Client: What is the target, and how does the starting design sit on it?

Consultant: The target is a bacterial phosphoglycerate kinase, possibly just one domain, and the binder is a 63-residue minibinder. Every structure and outcome here is computed, with no assay behind it.

Client: These are the sequences I have.

Target: MGLDMYVYSTRSKKPVEEIHKVKMTNELCYWRKHPNLHGWMEELYRERGGEESFNCVYIELFEEDVVNLEKAINEEILPETRGFFFGQSDGEEKQYDLEQVAKMKVQLSKGRRLFYTSWW

Starting binder: VSLWLVVYYNRLARHGTGYSRAERKEMLERALRDYRQIAERYRGRPVAERTHAQILASLAEVN

Consultant: The binder's first helix makes most of the contacts. Its W4, V7 and R11 lie against the target's R48, its L5, Y8 and Y9 meet the target loop from P15 to E17, and its L12 and H15 rest on the target's F62. Around the edges, the binder's E23, R30 and R45 form salt bridges with the target's K13, E17 and E51, respectively. Each binder mutant is compared with the reference, meaning the best design so far.

Client: Should I expect Y8R to leave binding intact, or change it?

Consultant: Change it, much for the worse, the prediction says. Y8 packs against the target's P15, V16 and E60, and hydrogen-bonds to E60, R113 and the V16 backbone. With arginine, no reliable pose emerges. It could in principle pair with E60, but it lacks the ring and may be repelled by R113.

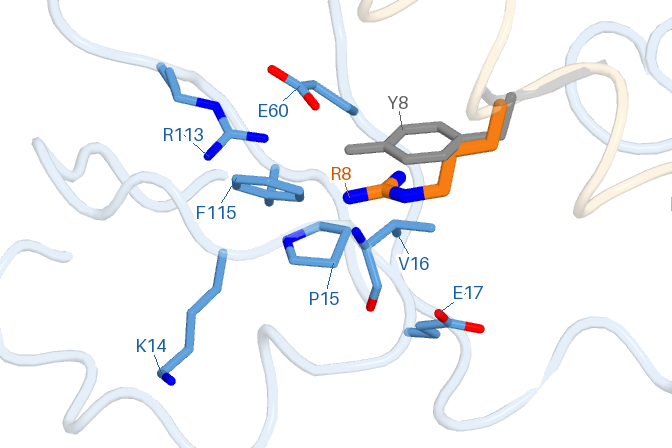
Y8R laid onto the earlier design's pose, with the old side chain gray, the new one orange, and target residues including V16, E60 and R113 blue. The close-ups each come from a single predicted structure, whose polar contacts are dashed; a bond that most other predictions lack is treated as absent in the text.

Client: Following W4Y, how does the binder compare with the reference?

Consultant: It is predicted to bind better. The tryptophan in helix 1 lies against the target's Y45, R48, G50 and I59. Tyrosine keeps the first three and adds a hydrogen bond to the target's Y58 backbone, which plausibly outweighs losing I59 and a bond from the binder's Y19 to the target's R113. This mutant becomes the reference.

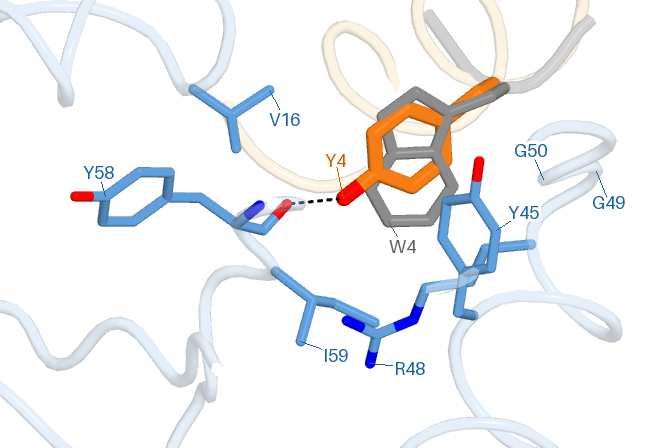
W4Y among the target's Y45, R48, G50, Y58 and I59.

Client: How would V7Q change the interaction?

Consultant: It would weaken it sharply in the model. V7 packs on the target's R48, and the glutamine mutant has no trustworthy placement. Arginine's hydrocarbon stem may favor a compact, nonpolar neighbor over a long polar one.

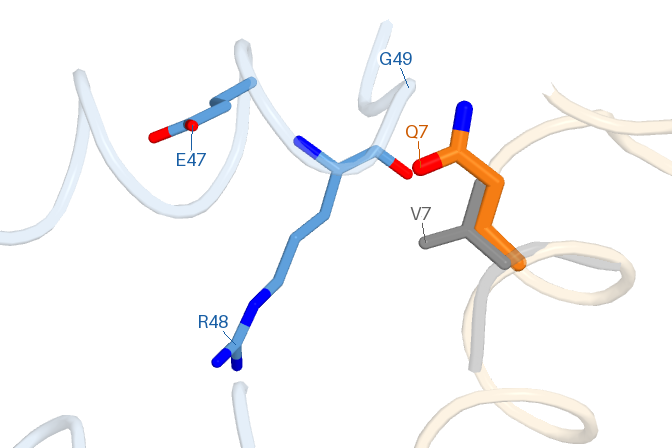
V7Q beside the target's E47, R48 and G49.

Client: Does Y8D improve recognition of the target?

Consultant: No, predicted recognition is far worse. Of the tyrosine's contacts, aspartate retains only packing on the target's V16, and it brings a negative charge near the target's E60. The binder's L12 gains the target's R113, but its L3 and Y9 lose the target's G49 and E17. Lost ring contacts and charge repulsion probably both contribute.

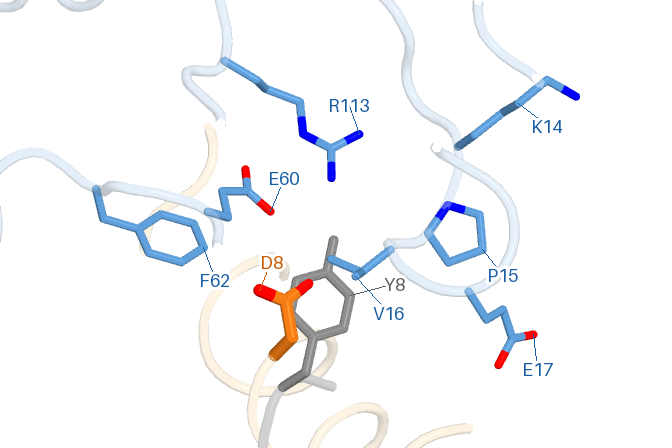
Y8D with the target's P15, V16, E60 and R113.

Client: I would like to know how the L5G mutant compares in affinity.

Consultant: Its predicted affinity falls far short of the reference. Leucine packs on the target's E17, which glycine hardly reaches. The binder's Y9 also loses E17, and its R11 loses a salt bridge to the target's D65. Glycine leaves a gap and may loosen helix 1, which could explain the wider losses.

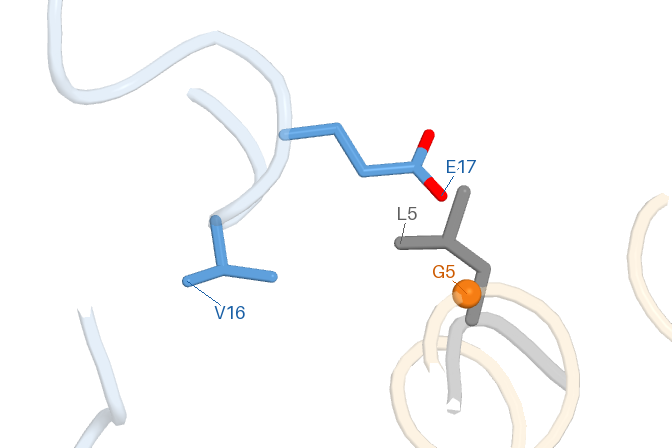
L5G next to the target's V16 and E17.

Client: Should I expect L5H to preserve binding, or alter it?

Consultant: Expect a large drop in computed binding. Histidine gives up leucine's packing on the target's E17 and only grazes V16. Taken with glycine, this suggests that having a side chain is not enough, and that leucine's nonpolar shape matters.

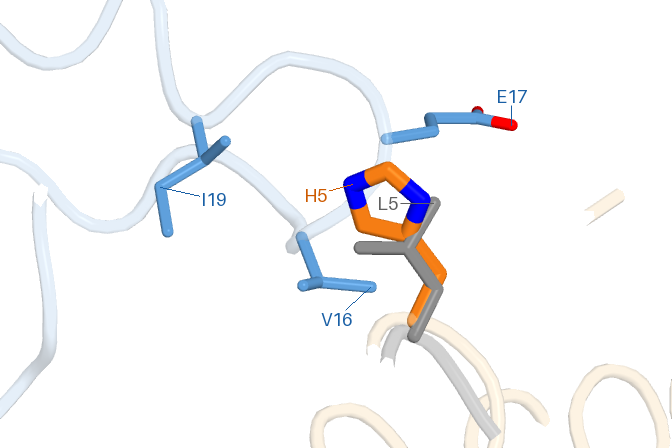
L5H near the target's V16, E17 and I19.

Client: With G18E, how does the binder compare?

Consultant: It binds comparably in the prediction. G18, in the loop after helix 1, makes a backbone hydrogen bond to the target's K13. Glutamate only brushes the target's K13 and G111, with no salt bridge. That backbone bond seems dispensable, but the reference keeps glycine.

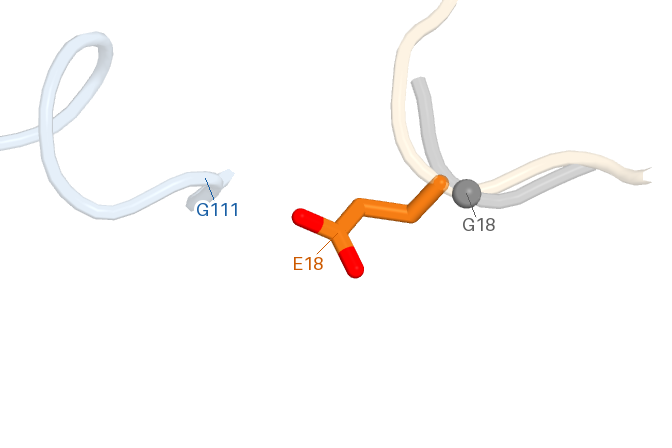
G18E near the target's G111.

Client: What would Y9D do to the interaction?

Consultant: It is predicted to weaken it greatly. Y9 packs on the target's P15 and E17 and hydrogen-bonds to E17, while the aspartate mutant cannot be placed with confidence. The likely trouble is replacing a broad ring with a short acid beside another acid.

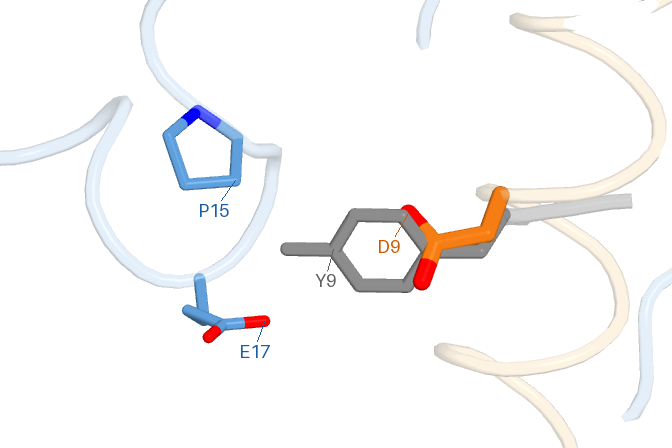
Y9D facing the target's P15 and E17.

Client: Does R11P confer better recognition?

Consultant: No, modelled recognition worsens severely. R11 forms salt bridges with the target's E64 and D65 and packs on its R48, despite their like charges. Proline yields no dependable pose. It cannot donate a backbone hydrogen bond, so it probably distorts the helix carrying most of the interface.

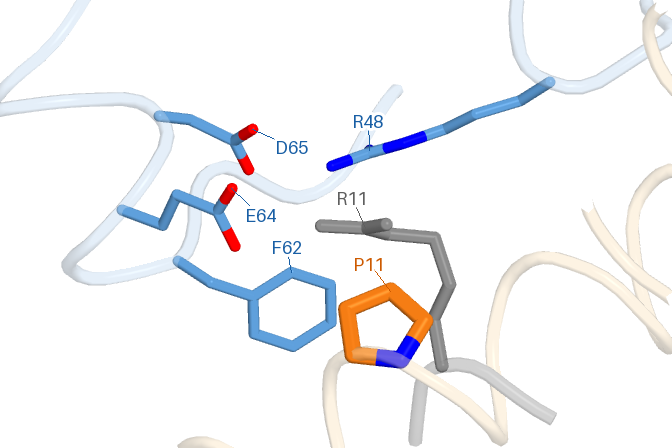
R11P amid the target's R48, F62, E64 and D65.

Client: Where does the Y8V mutant stand on affinity?

Consultant: Far below the reference, as predicted, and its position on the target is uncertain. Valine is nonpolar, but it is presumably too short to span the target's P15, V16 and E60, and it has no hydroxyl to replace the tyrosine's hydrogen bonds.

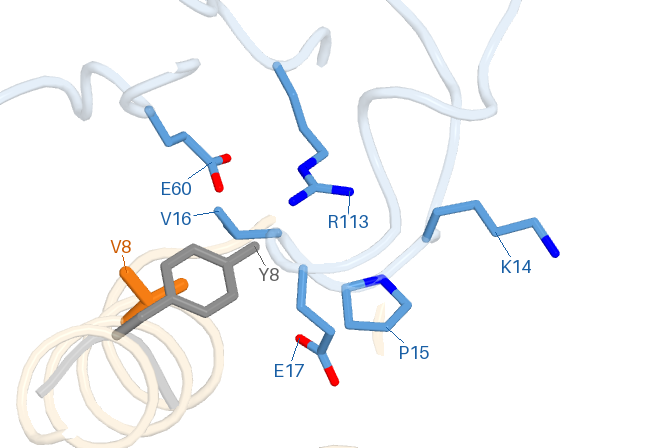
Y8V with the target's P15, V16, E60 and R113.

Client: Should I expect V7T to leave binding as it is?

Consultant: No, predicted binding becomes much worse. Threonine still packs on the target's R48, as valine does, and even adds a hydrogen bond to its backbone, so the contacts do not explain the drop. Since glutamine is also polar, one possibility is that shielding a polar group from water costs too much here.

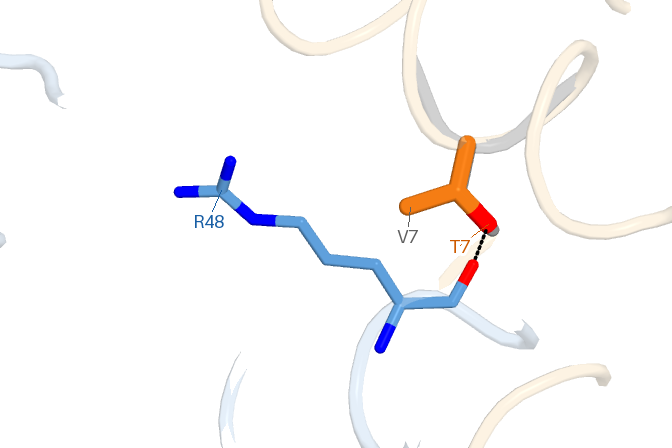
V7T against the target's R48.

Client: Following R11A, how does binding compare?

Consultant: It is predicted to be worse than the reference. Alanine touches the target's F62 and removes the like-charge pairing with R48, but it gives up both the R48 packing and the salt bridges to E64 and D65. A lone methyl group apparently offers too little in return.

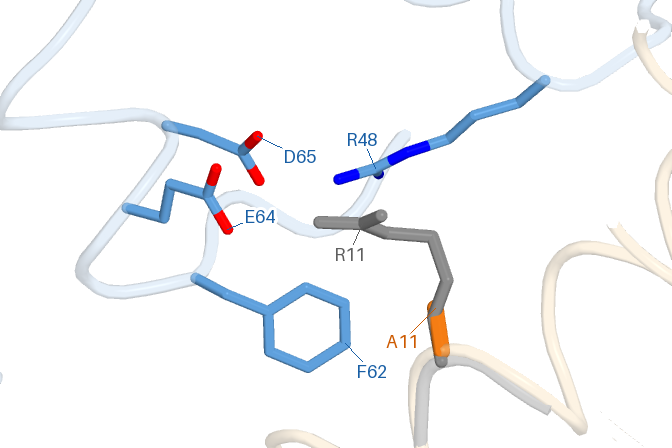
R11A with the target's R48, F62, E64 and D65.

Client: How would L12K affect the interaction?

Consultant: It would weaken it drastically, by the prediction. L12 rests on the target's F62, and with lysine no convincing pose appears. An aromatic surface probably suits leucine better than a charged side chain, particularly with the target's positive R113 nearby.

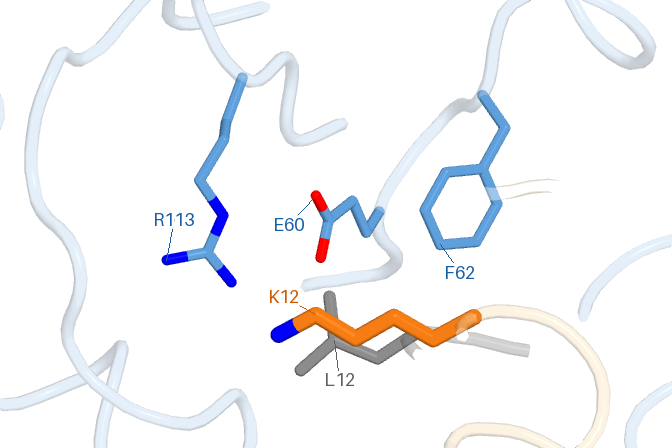
L12K near the target's E60, F62 and R113.

Client: Does R11L improve recognition?

Consultant: Yes, predicted recognition improves. Leucine forfeits the salt bridges to the target's E64 and D65, but it keeps the packing on R48 without the charge conflict and adds F62. Alanine also removes the charge yet fares worse than arginine, so the gain probably needs enough nonpolar bulk to reach both residues. The reference now carries W4Y and R11L.

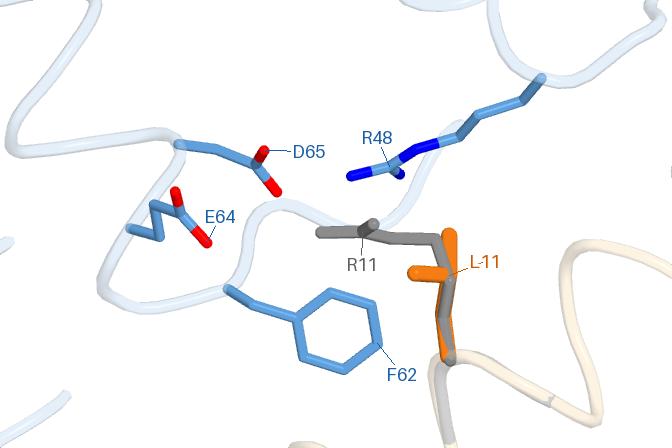
R11L with the target's R48, F62, E64 and D65.

Client: How does the Y8I mutant compare with that reference in affinity?

Consultant: It falls far short in computed affinity. Isoleucine packs on the target's V16 and R48, but loses P15, E60 and all the tyrosine's hydrogen bonds. As with valine, nonpolar bulk seems no substitute for a ring tipped with a hydroxyl.

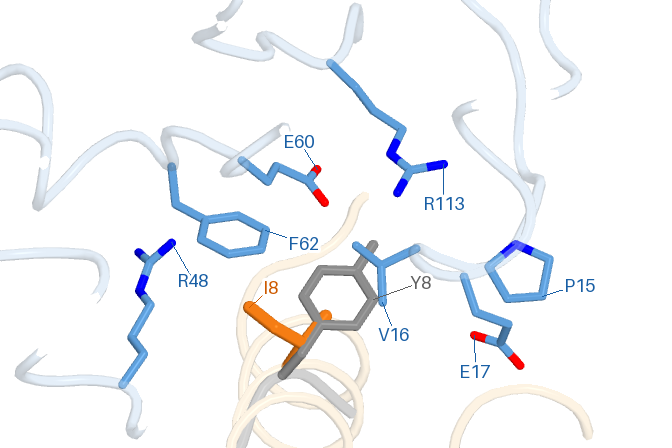
Y8I among the target's P15, V16, R48, E60 and R113.

Client: Should I expect H15V to leave binding intact, or change it?

Consultant: Leave it intact, according to the model. Histidine and valine both pack on the target's F62, so this contact late in helix 1 appears not to need a ring. The reference keeps histidine.

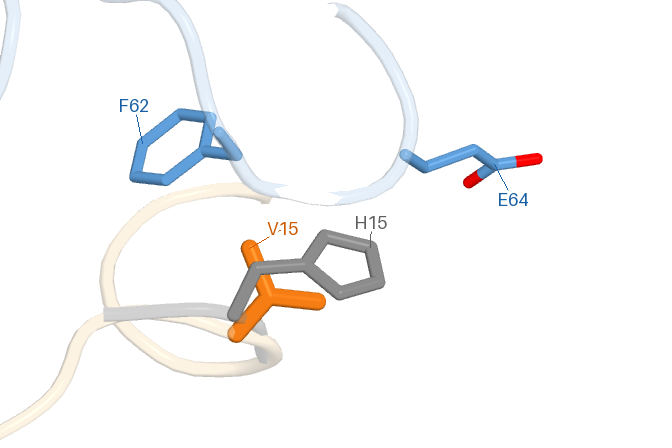
H15V beside the target's F62 and E64.

Client: After Y4E, how does the binder compare?

Consultant: It is expected to bind far worse. Glutamate still touches the target's Y45 and G50, but loses the R48 packing and the bond to the Y58 backbone, and forms no salt bridge with R48. The binder's L3 and Y42 also lose the target's G49 and E51. With tryptophan and tyrosine both doing better, this site appears to want an aromatic ring.

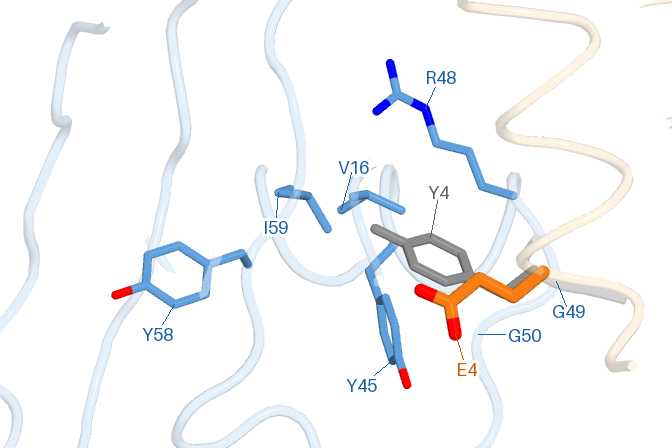
Y4E among the target's Y45, R48, G50 and Y58.

Client: How would E40P change the interaction?

Consultant: It likely wouldn't, going by the prediction. Position 40 is in the binder's second helix, and neither residue makes a lasting target contact. Proline can still strain a helix, so unchanged modelled binding says little about stability. The mutation is not kept.

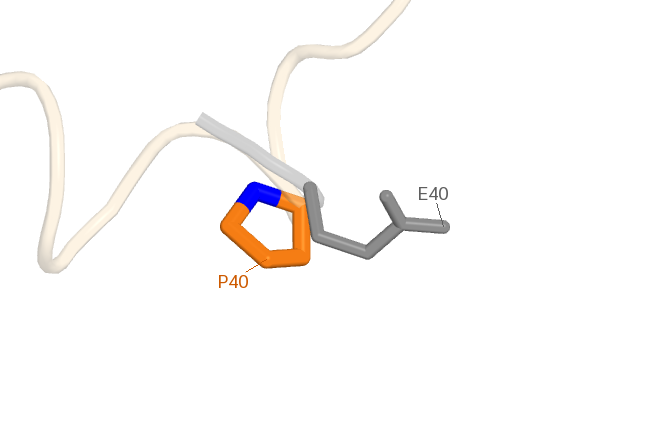
E40P, with no target residue close enough to be drawn.

Client: Does R50N confer improved recognition?

Consultant: No, predicted recognition is about the same. In the binder's third helix, neither arginine nor asparagine holds a steady contact with the target, so there is probably little to gain or lose. The reference stays.

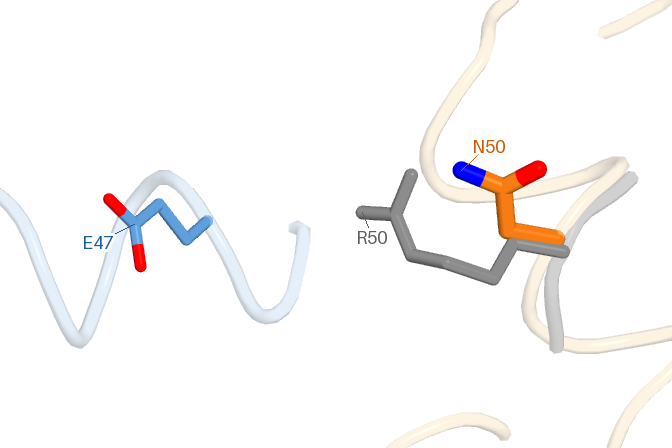
R50N with the target's E47.

Client: Which design is best overall?

Consultant: The one carrying W4Y and R11L. Its predicted binding is far better than the start's, and its interface is modelled with confidence, including the bond from the binder's Y19 to the target's R113 once more.

Final binder: VSLYLVVYYNLLARHGTGYSRAERKEMLERALRDYRQIAERYRGRPVAERTHAQILASLAEVN

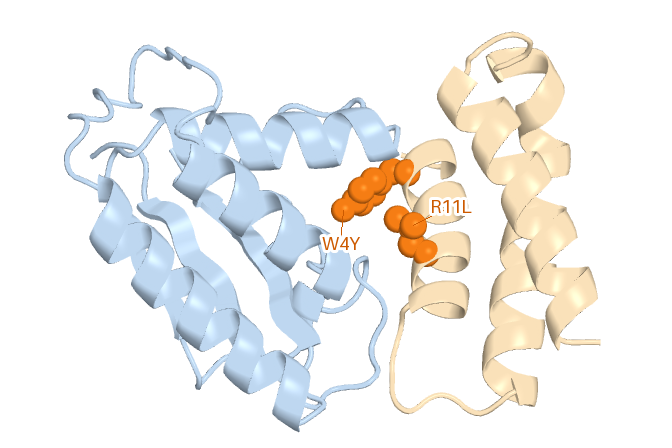
The final complex, with the target pale blue, the binder pale orange and the side chains that differ from the start as orange spheres.

Client: So what does this target want from a binder?

Consultant: The predictions favor an unbroken first helix presenting aromatic and nonpolar side chains. Binder position 8 wants tyrosine, whose packing and hydrogen bonds around the target's V16, E60 and R113 none of the tested substitutes replaces. Position 4 favors a ring, preferably tyrosine, which bonds to the target's Y58 backbone. Leucine at 5 and tyrosine at 9 cover the target's E17, while valine at 7 and leucines at 11 and 12 cover its R48 and F62. Positions 15, 18, 40 and 50 tolerate the one change tried at each, without gain.

The predictions argue against acids at binder positions 4, 8 and 9, positive charge at 8 and 12, polar residues at 7, glycine or histidine at 5, and proline or alanine at 11. Although this surface is rich in charged residues, the models favor close packing against their stems, and an extra hydrogen bond or salt bridge is no guarantee of stronger predicted binding.